# Designing a nanobody against an anti-sigma factor antagonist

The target is an anti-sigma factor antagonist from a Planctomycetaceae bacterium.

Target sequence: MSNESRITMQNEGDVLILEIQEPRISEGLVIEALSSELEIILQDSKYKKVLLDLHQVELMSSGMLSVLVRLYRELAERNGRFALCGVRPSVQKVFQITRLDQLFRIEPDVIYGISRLNK

Starting nanobody, numbered sequentially: QVQLVESGGGLVQAGGTLKLSCAASGSTSSIVLMAWYRQAPGKQRELVASILLGFLIEYADSVKGRFTISKDNAENTLYLRMNSLKPEDTAVYYCKAISDIDFDLYRYWGQGTQVTVSS

This is the structural model for those sequences.
């Protein structure tokens, strides 16, 4: 039975890279599943530099933004760092309309994301 | 490098209205969150209202519908309009700001302003 995670985890040094495997993040059940999986992963407070890679995401509704704001707040509370990368133009508009591009550090790809988190 | 100065506190009868101000000065462009907290004698300091990025607002349940937080971005001034004041709103009200400078979070507090609500 396939029980595939919607998130792939990789470590590069002390940076935790979370690649989202869902191309369309618009349904409430998908958003809830992603939120729950992220919550479980980040229960481990050793993760202080987190890069969320959205390069496979083709569509994202505003419902997912509340999950991302919560991640920002949780990382900020533990004095960690949170960045995004691989945001497609179709998804970039969601951040711009909501002005969350002023809050989030959004980099072109994983390489730039890691560099930003290691500043 | 952020200084916060509260004003507008005072003595008011129950049912009255007050408007608190918090003027922010210094390196204000990095401020991502501003908030009002209050501390009654013998109690812990508690969140009253917060505003993230000048538009994402939260209120404590005890003040919803009675208090309104707002921010003038041009003046870098945070406001709290308090309507239908009750004796239990009596407290020292503090302004808080959080700056995010390339993942370094800085937390600033004002000196507080006394609000006293008489029955």
């Amino acid at each position: 039975m396939s029980n595939e995670s919607r998130i792939t985890m990789q470590n590069e040094g002390d940076v935790l890279i979370l690649e989202i495997q869902e191309p369309r993040i618009s349904e409430g059940l998908v958003i809830e599943a992603l939120s729950s999986e992220l919550e479980i992963i980040l229960q481990d407070s050793k993760y202080k530099k987190v890069l969320l890679d959205l390069h496979q995401v083709e569509l994202m509704s505003s419902g997912m933004l509340s999950v991302l704001v919560r991640l920002y707040r949780e990382l900020a509370e533990r004095n960690g760092r949170f960045a995004l990368c691989g945001v497609r133009p179709s998804v970039q508009k969601v951040f711009q309309i909501t002005r969350l591009d002023q809050l989030f550090r959004i980099e072109p790809d994983v390489i730039y994301g890691i560099s930003r988190l290691n500043k | 490098q952020v200084q916060l100065v509260e004003s507008g506190g005072g003595l008011v009868q129950a049912g009255g209205t007050l408007k608190l101000s918090c003027a922010a000065s210094g390196s204000t462009s990095s401020i991502v969150l501003m908030a009002w907290y209050r501390q009654a004698p013998g109690k812990q300091r508690e969140l009253v209202a917060s505003i993230l990025l000048g538009f994402l607002i939260e209120y404590a349940d005890s003040v919803k519908g009675r208090f309104t937080i707002s921010k003038d971005n041009a003046e870098n001034t945070l406001y709290l309009r308090m309507n239908s004041l009750k004796p239990e709103d009596t407290a020292v009200y503090y302004c808080k700001a959080i700056s995010d400078i390339d993942f370094d979070l800085y937390r600033y507090w004002g000196q507080g302003t006394q609000v006293t609500v008489s029955s």

All structures and effects on binding here are computed, not measured, and reflect a model's assessment of the interface.

## L53M, F103V and R107D

In the nanobody, L53 (CDR2) contacts target L103, F103 (CDR3) lies against target R81, R105, R116 and L117, and R107 (CDR3) grazes target A76 and N79. What happens when all three change?

The variant is predicted to be damaging, so the starting nanobody remains the working design. The model cannot place it reliably, leaving its contacts unknown. Valine may be too small to replace the ring.

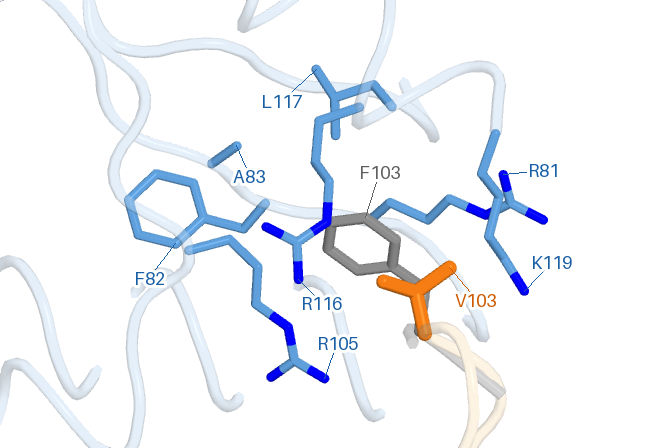
F103V, laid onto the starting pose near target R81, R105, R116 and L117, with the old side chain gray, the new one orange and target residues blue. Dashes in these pictures mark polar contacts in a single prediction; the text goes by what most predictions agree on, which may be fewer bonds.

## F55W and L105I

F55 (CDR2) only brushes target T98, while L105 (CDR3) rests on target A76. How do a larger ring and a leucine isomer fare?

The pair is predicted to be advantageous and enters the working design. W55 settles against T98, I105 keeps A76, and framework Y37 gains a hydrogen bond to target E77. Tryptophan's broader surface may help, although neither mutation is tested alone.

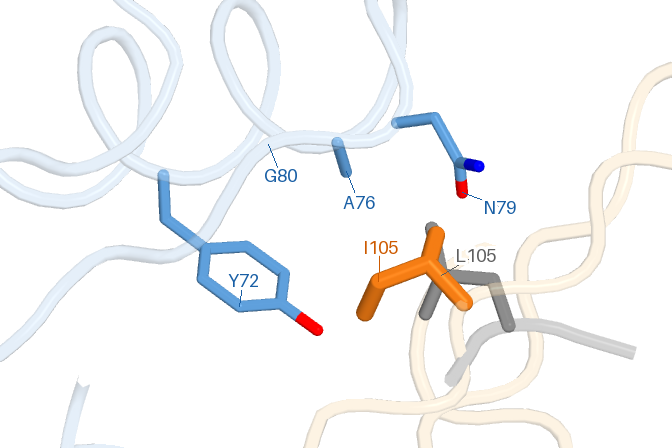
L105I beside target Y72, A76, N79 and G80.

## V32S, L52M and R107N

V32 (CDR1) touches target Y72 and L103, L52 (CDR2) touches target V69 and L103, and R107 now hydrogen-bonds to target E77's backbone. What do these mutations do?

They are predicted to be highly advantageous, and all are carried forward. S32 adds a hydrogen bond to Y72, M52 reaches the same ring, and N107 bonds to target A76's backbone. Better engagement of Y72, which offers both a hydroxyl and a hydrophobic face, is a plausible cause.

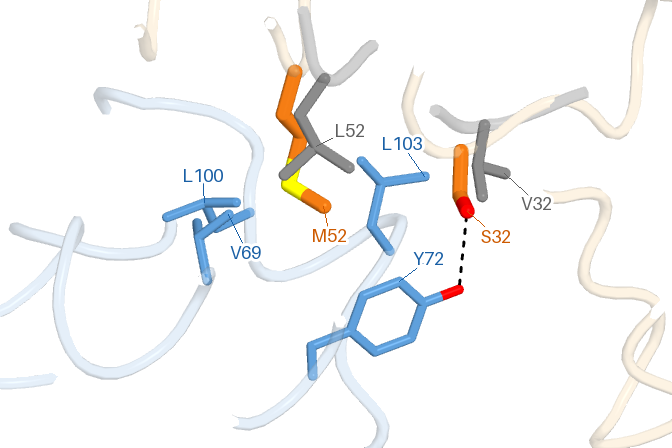
L52M and V32S with target V69, Y72, L100 and L103.

## L56V, I57M and I105Y

In CDR2, L56 covers target L65, V69 and L100, while I57 has no lasting partner. I105 touches target A76. What follows from changing them together?

This variant is predicted to be advantageous and becomes the working design. V56 keeps its hydrophobic partners, M57's backbone bonds to target S66, and Y105 spans target Y72, A76 and G80. Nanobody D102 loses its salt bridge to target R116, but the wider coverage may outweigh that.

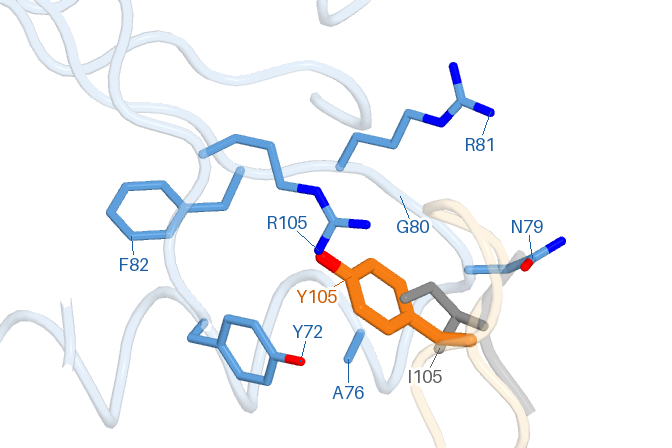
I105Y beside target Y72, A76 and G80.

## L33W, W55Y and F103D

L33 (CDR1) lies along target R73, W55 contacts target T98 and bonds to its backbone, and F103 sits among target R81, R105, R116 and L117. How does this combination compare?

It is predicted to be severely damaging. W33 and Y55 keep their partners. D103 forms salt bridges with R105 and R116 but leaves R81 and L117, suggesting that charge pairing cannot replace the ring's packing.

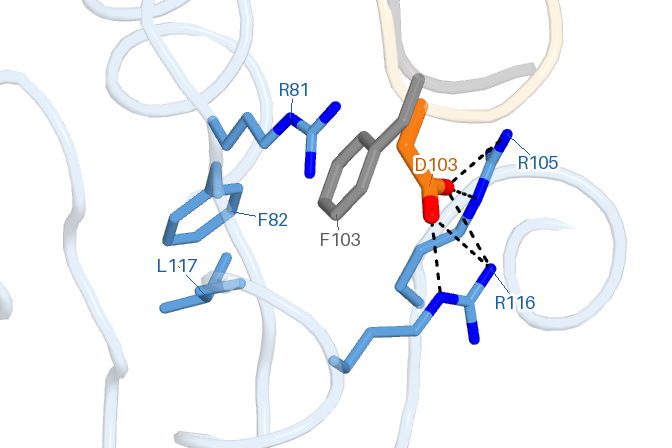
F103D among target R81, R105, R116 and L117.

## S32T, L33R and W55Y

S32 hydrogen-bonds to target Y72, L33 contacts target R73, and W55 meets target T98. What is the effect of mutating all three?

The predicted damage is large. T32 loses Y72, and Y55 keeps only the backbone bond to T98. R33 pairs with target E77 but brings positive charge close to R73, which may explain why framework Y37 loses its bonds to both.

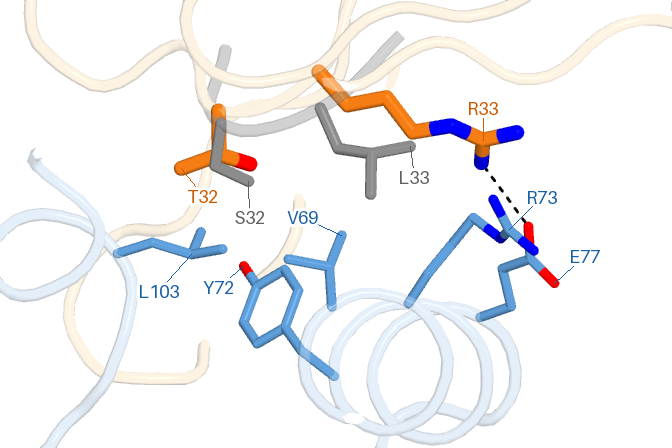
L33R and S32T near target Y72, R73, E77 and L103.

## E58R, F103M and D104N

E58 (CDR2) and D104 (CDR3) form salt bridges with target R73 and R81, respectively, and F103 also contacts R81. What comes of this set?

It is predicted to be very damaging. M103 keeps the ring's packing partners, though not the backbone bond to R81. N104 loses steady contact, and R58 sits near target R70 and R73. Lost salt bridges and repulsion probably contribute.

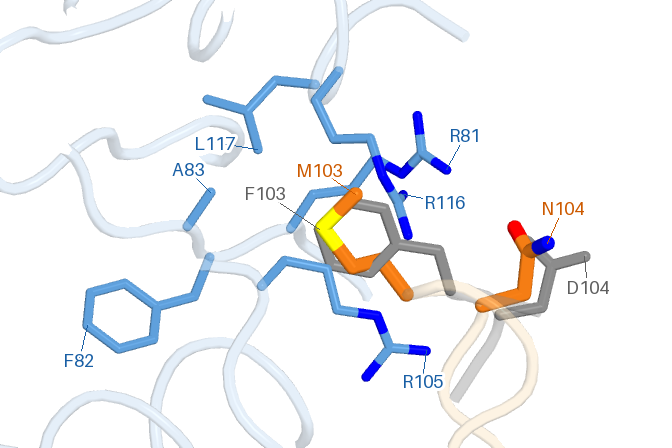
F103M and D104N near target R81, R105, R116 and L117.

## D100E and Y105E

D100 (CDR3) bonds to target Y72 and pairs with target R105, while nanobody Y105 covers target Y72, A76 and G80. How do two glutamates perform?

They are predicted to be strongly damaging. E100 preserves both interactions, but E105 retains only A76, and F103 loses its backbone bond to target R81. Removing the ring likely accounts for part of the cost.

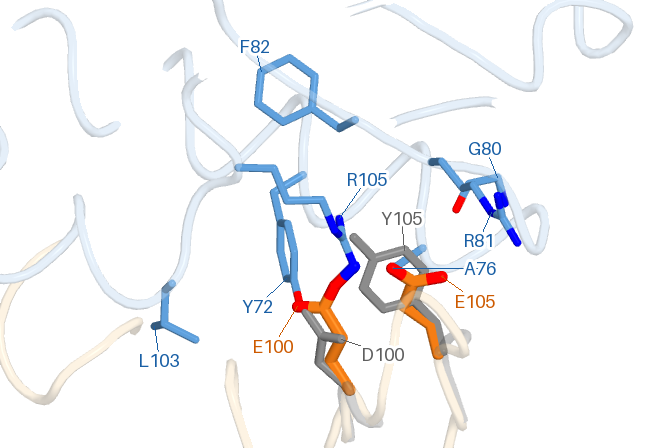
Y105E and D100E around target Y72, A76, G80 and R105.

## D100S and Y105W

D100 links target Y72 and R105, and nanobody Y105 also leans on Y72. What about serine and tryptophan instead?

This pair is predicted to be highly damaging. W105 still covers Y72 and target A76, and bonds to target G80's backbone. Short, neutral S100 loses both polar links, making it the likelier cause.

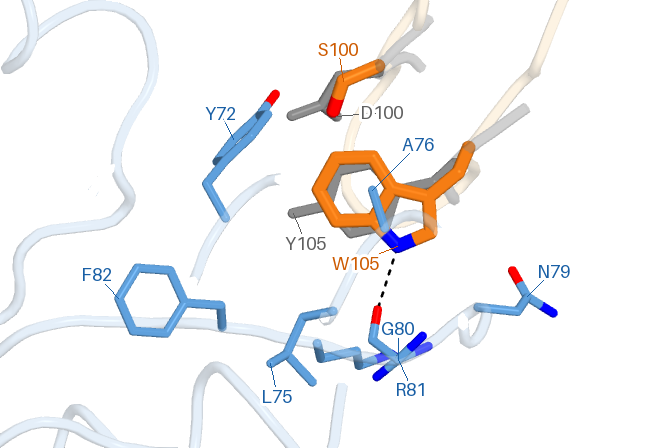
Y105W and D100S near target Y72, A76, N79 and G80.

## S32R, S50T and Y105I

S32 and Y105 both contact target Y72, while S50 (CDR2) skims target V69 and R73. Where do these mutations lead?

The model predicts a severely damaging result. T50 gains packing against R73, but neither R32 nor I105 holds Y72. R32 bonds to the backbone of target Q102 and L103, yet approaches positively charged target R105. Releasing Y72 probably outweighs the gains.

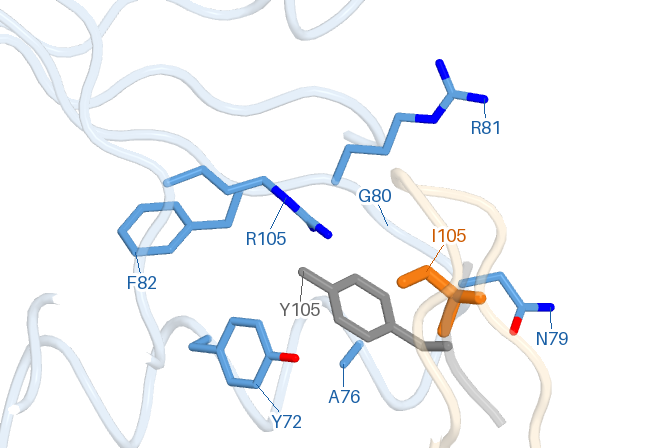
Y105I beside target Y72, A76, N79 and G80.

## I98N, F103Y and Y105R

I98 (CDR3) rests on target R73 and A76, F103 on the target patch around R81, and Y105 on target Y72, A76 and G80. How does a more polar loop behave?

It is predicted to be very damaging. No dependable binding arrangement emerges, so contacts cannot explain the result.

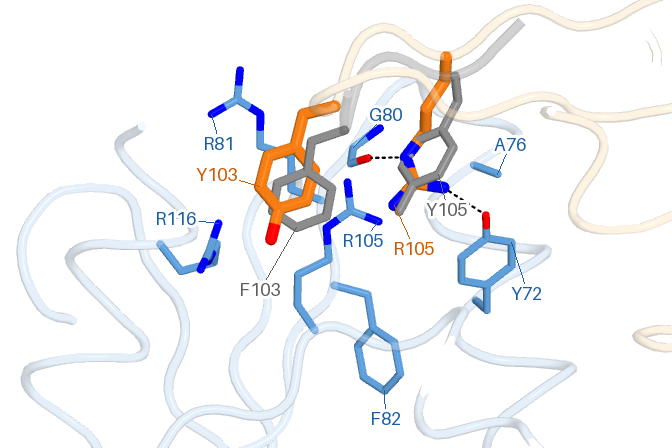
F103Y and Y105R with target Y72, A76, R81, R105 and R116.

## M57L, D102L and F103H

M57 bonds to target S66 through its backbone, D102 (CDR3) grazes target R81 and R105, and F103 reaches R81 and target L117. What does this variant do?

It is predicted to be strongly damaging. L57 keeps the backbone bond, and L102 stays peripheral. H103 hydrogen-bonds to target R105 and R116 but gives up R81 and L117, echoing F103D and suggesting a need for nonpolar bulk.

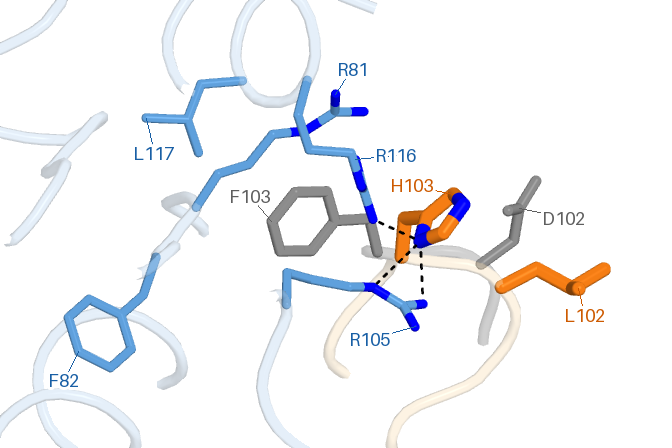
F103H and D102L near target R81, R105, R116 and L117.

## S50D, W55D and I98T

S50 lightly touches target R73, W55 holds target T98, and nanobody I98 contacts R73 and target A76. What is the outcome here?

A highly damaging effect is predicted. D50 gains a salt bridge to R73, but D55 loses steady contact and nanobody T98 only skims A76. One charge pair apparently cannot repay the lost packing.

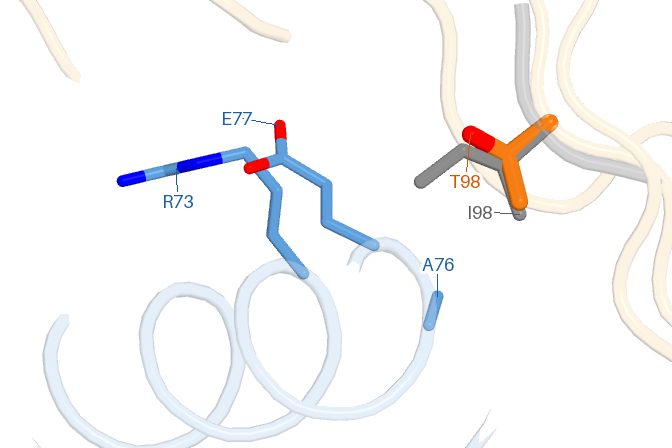
I98T beside target R73, A76 and E77.

## E58N, I98V and Y105L

E58 pairs with target R73, I98 lies against that same arginine, and Y105 spans target Y72, A76 and G80. How do three smaller residues compare?

Together they are predicted to be severely damaging. N58 shifts to target S66, V98 keeps only A76, and L105 loses G80. Framework Y37 also lets go of R73, so weakened contact around that arginine may be responsible, despite a new bond from nanobody S50.

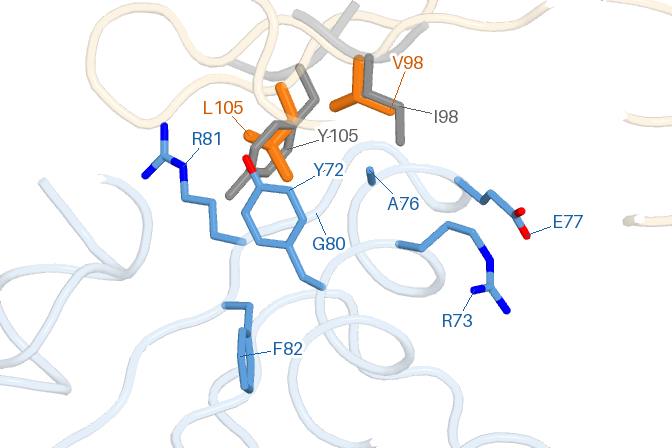
Y105L and I98V near target Y72, R73, A76 and G80.

## M52L and D102E

M52 nestles among target V69, Y72, L100, L103 and F104, while D102 brushes target R81 and R105. What happens with leucine and glutamate?

The pair is predicted to be tolerated, with essentially no change, and the working design stays as it is. L52 keeps the same partners and E102 remains marginal. This hints that the earlier gain with L52M owed more to V32S or R107N.

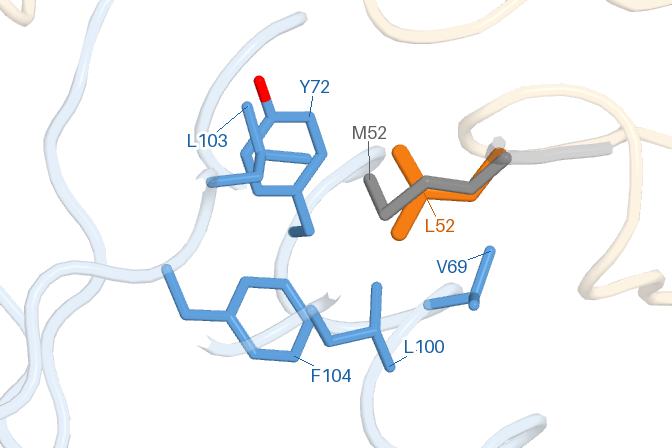
M52L among target V69, Y72, L100, L103 and F104.

## L53V and Y105E

L53 now contacts target R99, L100 and L103, and Y105 covers target Y72, A76 and G80. How does this pairing fare?

It is predicted to be damaging. V53 loses R99, while E105 loses G80 but keeps Y72 and A76 and pairs with target R105. Those contacts may explain why the cost is smaller than when Y105E accompanies D100E.

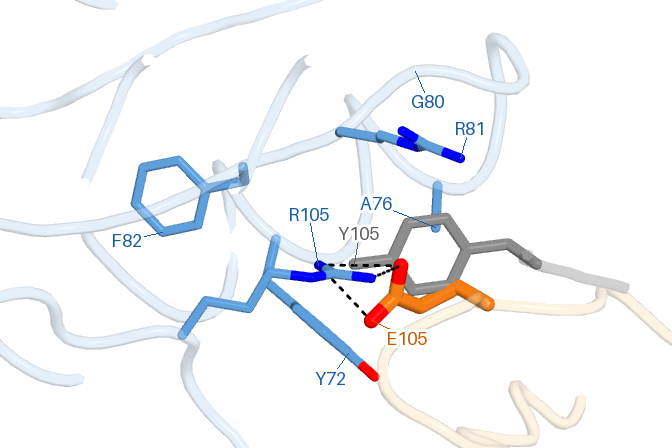
Y105E near target Y72, A76, G80 and R105.

## S32L, M52L and V56W

S32 and M52 both touch target Y72, and V56 sits on target L65, V69 and L100. What do these mutations bring?

They are predicted to be very damaging. W56 extends to target S66 and T98, but L32 and L52 both lose Y72. Since M52L is tolerated alongside D102E, the missing serine hydroxyl or tryptophan's bulk is more suspect.

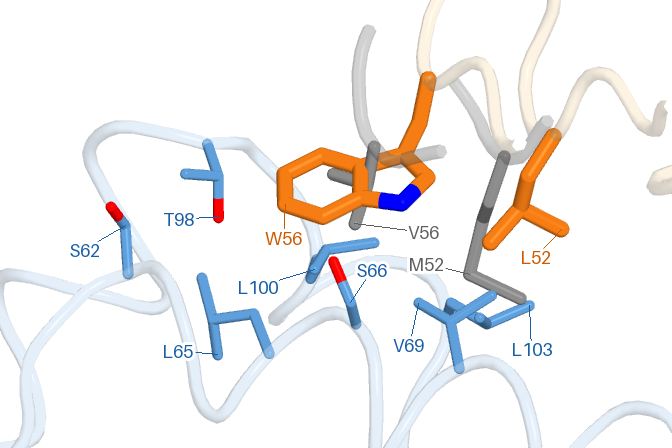
V56W and M52L among target L65, S66, V69, T98, L100 and L103.

## The resulting design

The best design overall carries V32S, L52M, F55W, L56V, I57M, L105Y and R107N. It has a confidently modelled interface and is predicted to bind far better than the starting nanobody.

Final sequence: QVQLVESGGGLVQAGGTLKLSCAASGSTSSISLMAWYRQAPGKQRELVASIMLGWVMEYADSVKGRFTISKDNAENTLYLRMNSLKPEDTAVYYCKAISDIDFDYYNYWGQGTQVTVSS

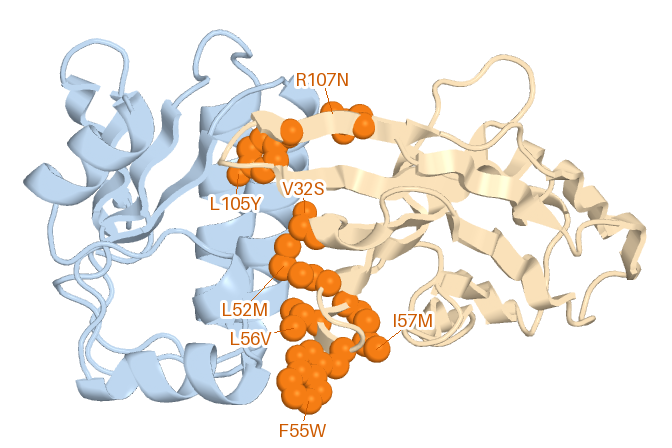
The final complex, with the target pale blue, the nanobody pale orange and the changed side chains as orange spheres.

## What this target wants

Because mutations come in groups, individual preferences are inferences. The predictions favor surrounding target Y72 with a small hydrogen-bonding serine at nanobody position 32, aspartate at 100 and tyrosine at 105. The target's hydrophobic patch of L65, V69, L100 and L103 suits methionine or leucine at 52, leucine at 53 and a modest aliphatic residue at 56, with tryptophan at 55 against target T98.

The target's arginines appear to want both packing and countercharge. Nanobody L33, Y37, L47, I98 and E58 serve R73, while F103 and D104 serve the patch around R81. The predictions argue against placing positive charge near those arginines, enlarging position 32, or trading the nonpolar bulk at 55, 98 and 103 for small polar side chains, even when a new salt bridge forms.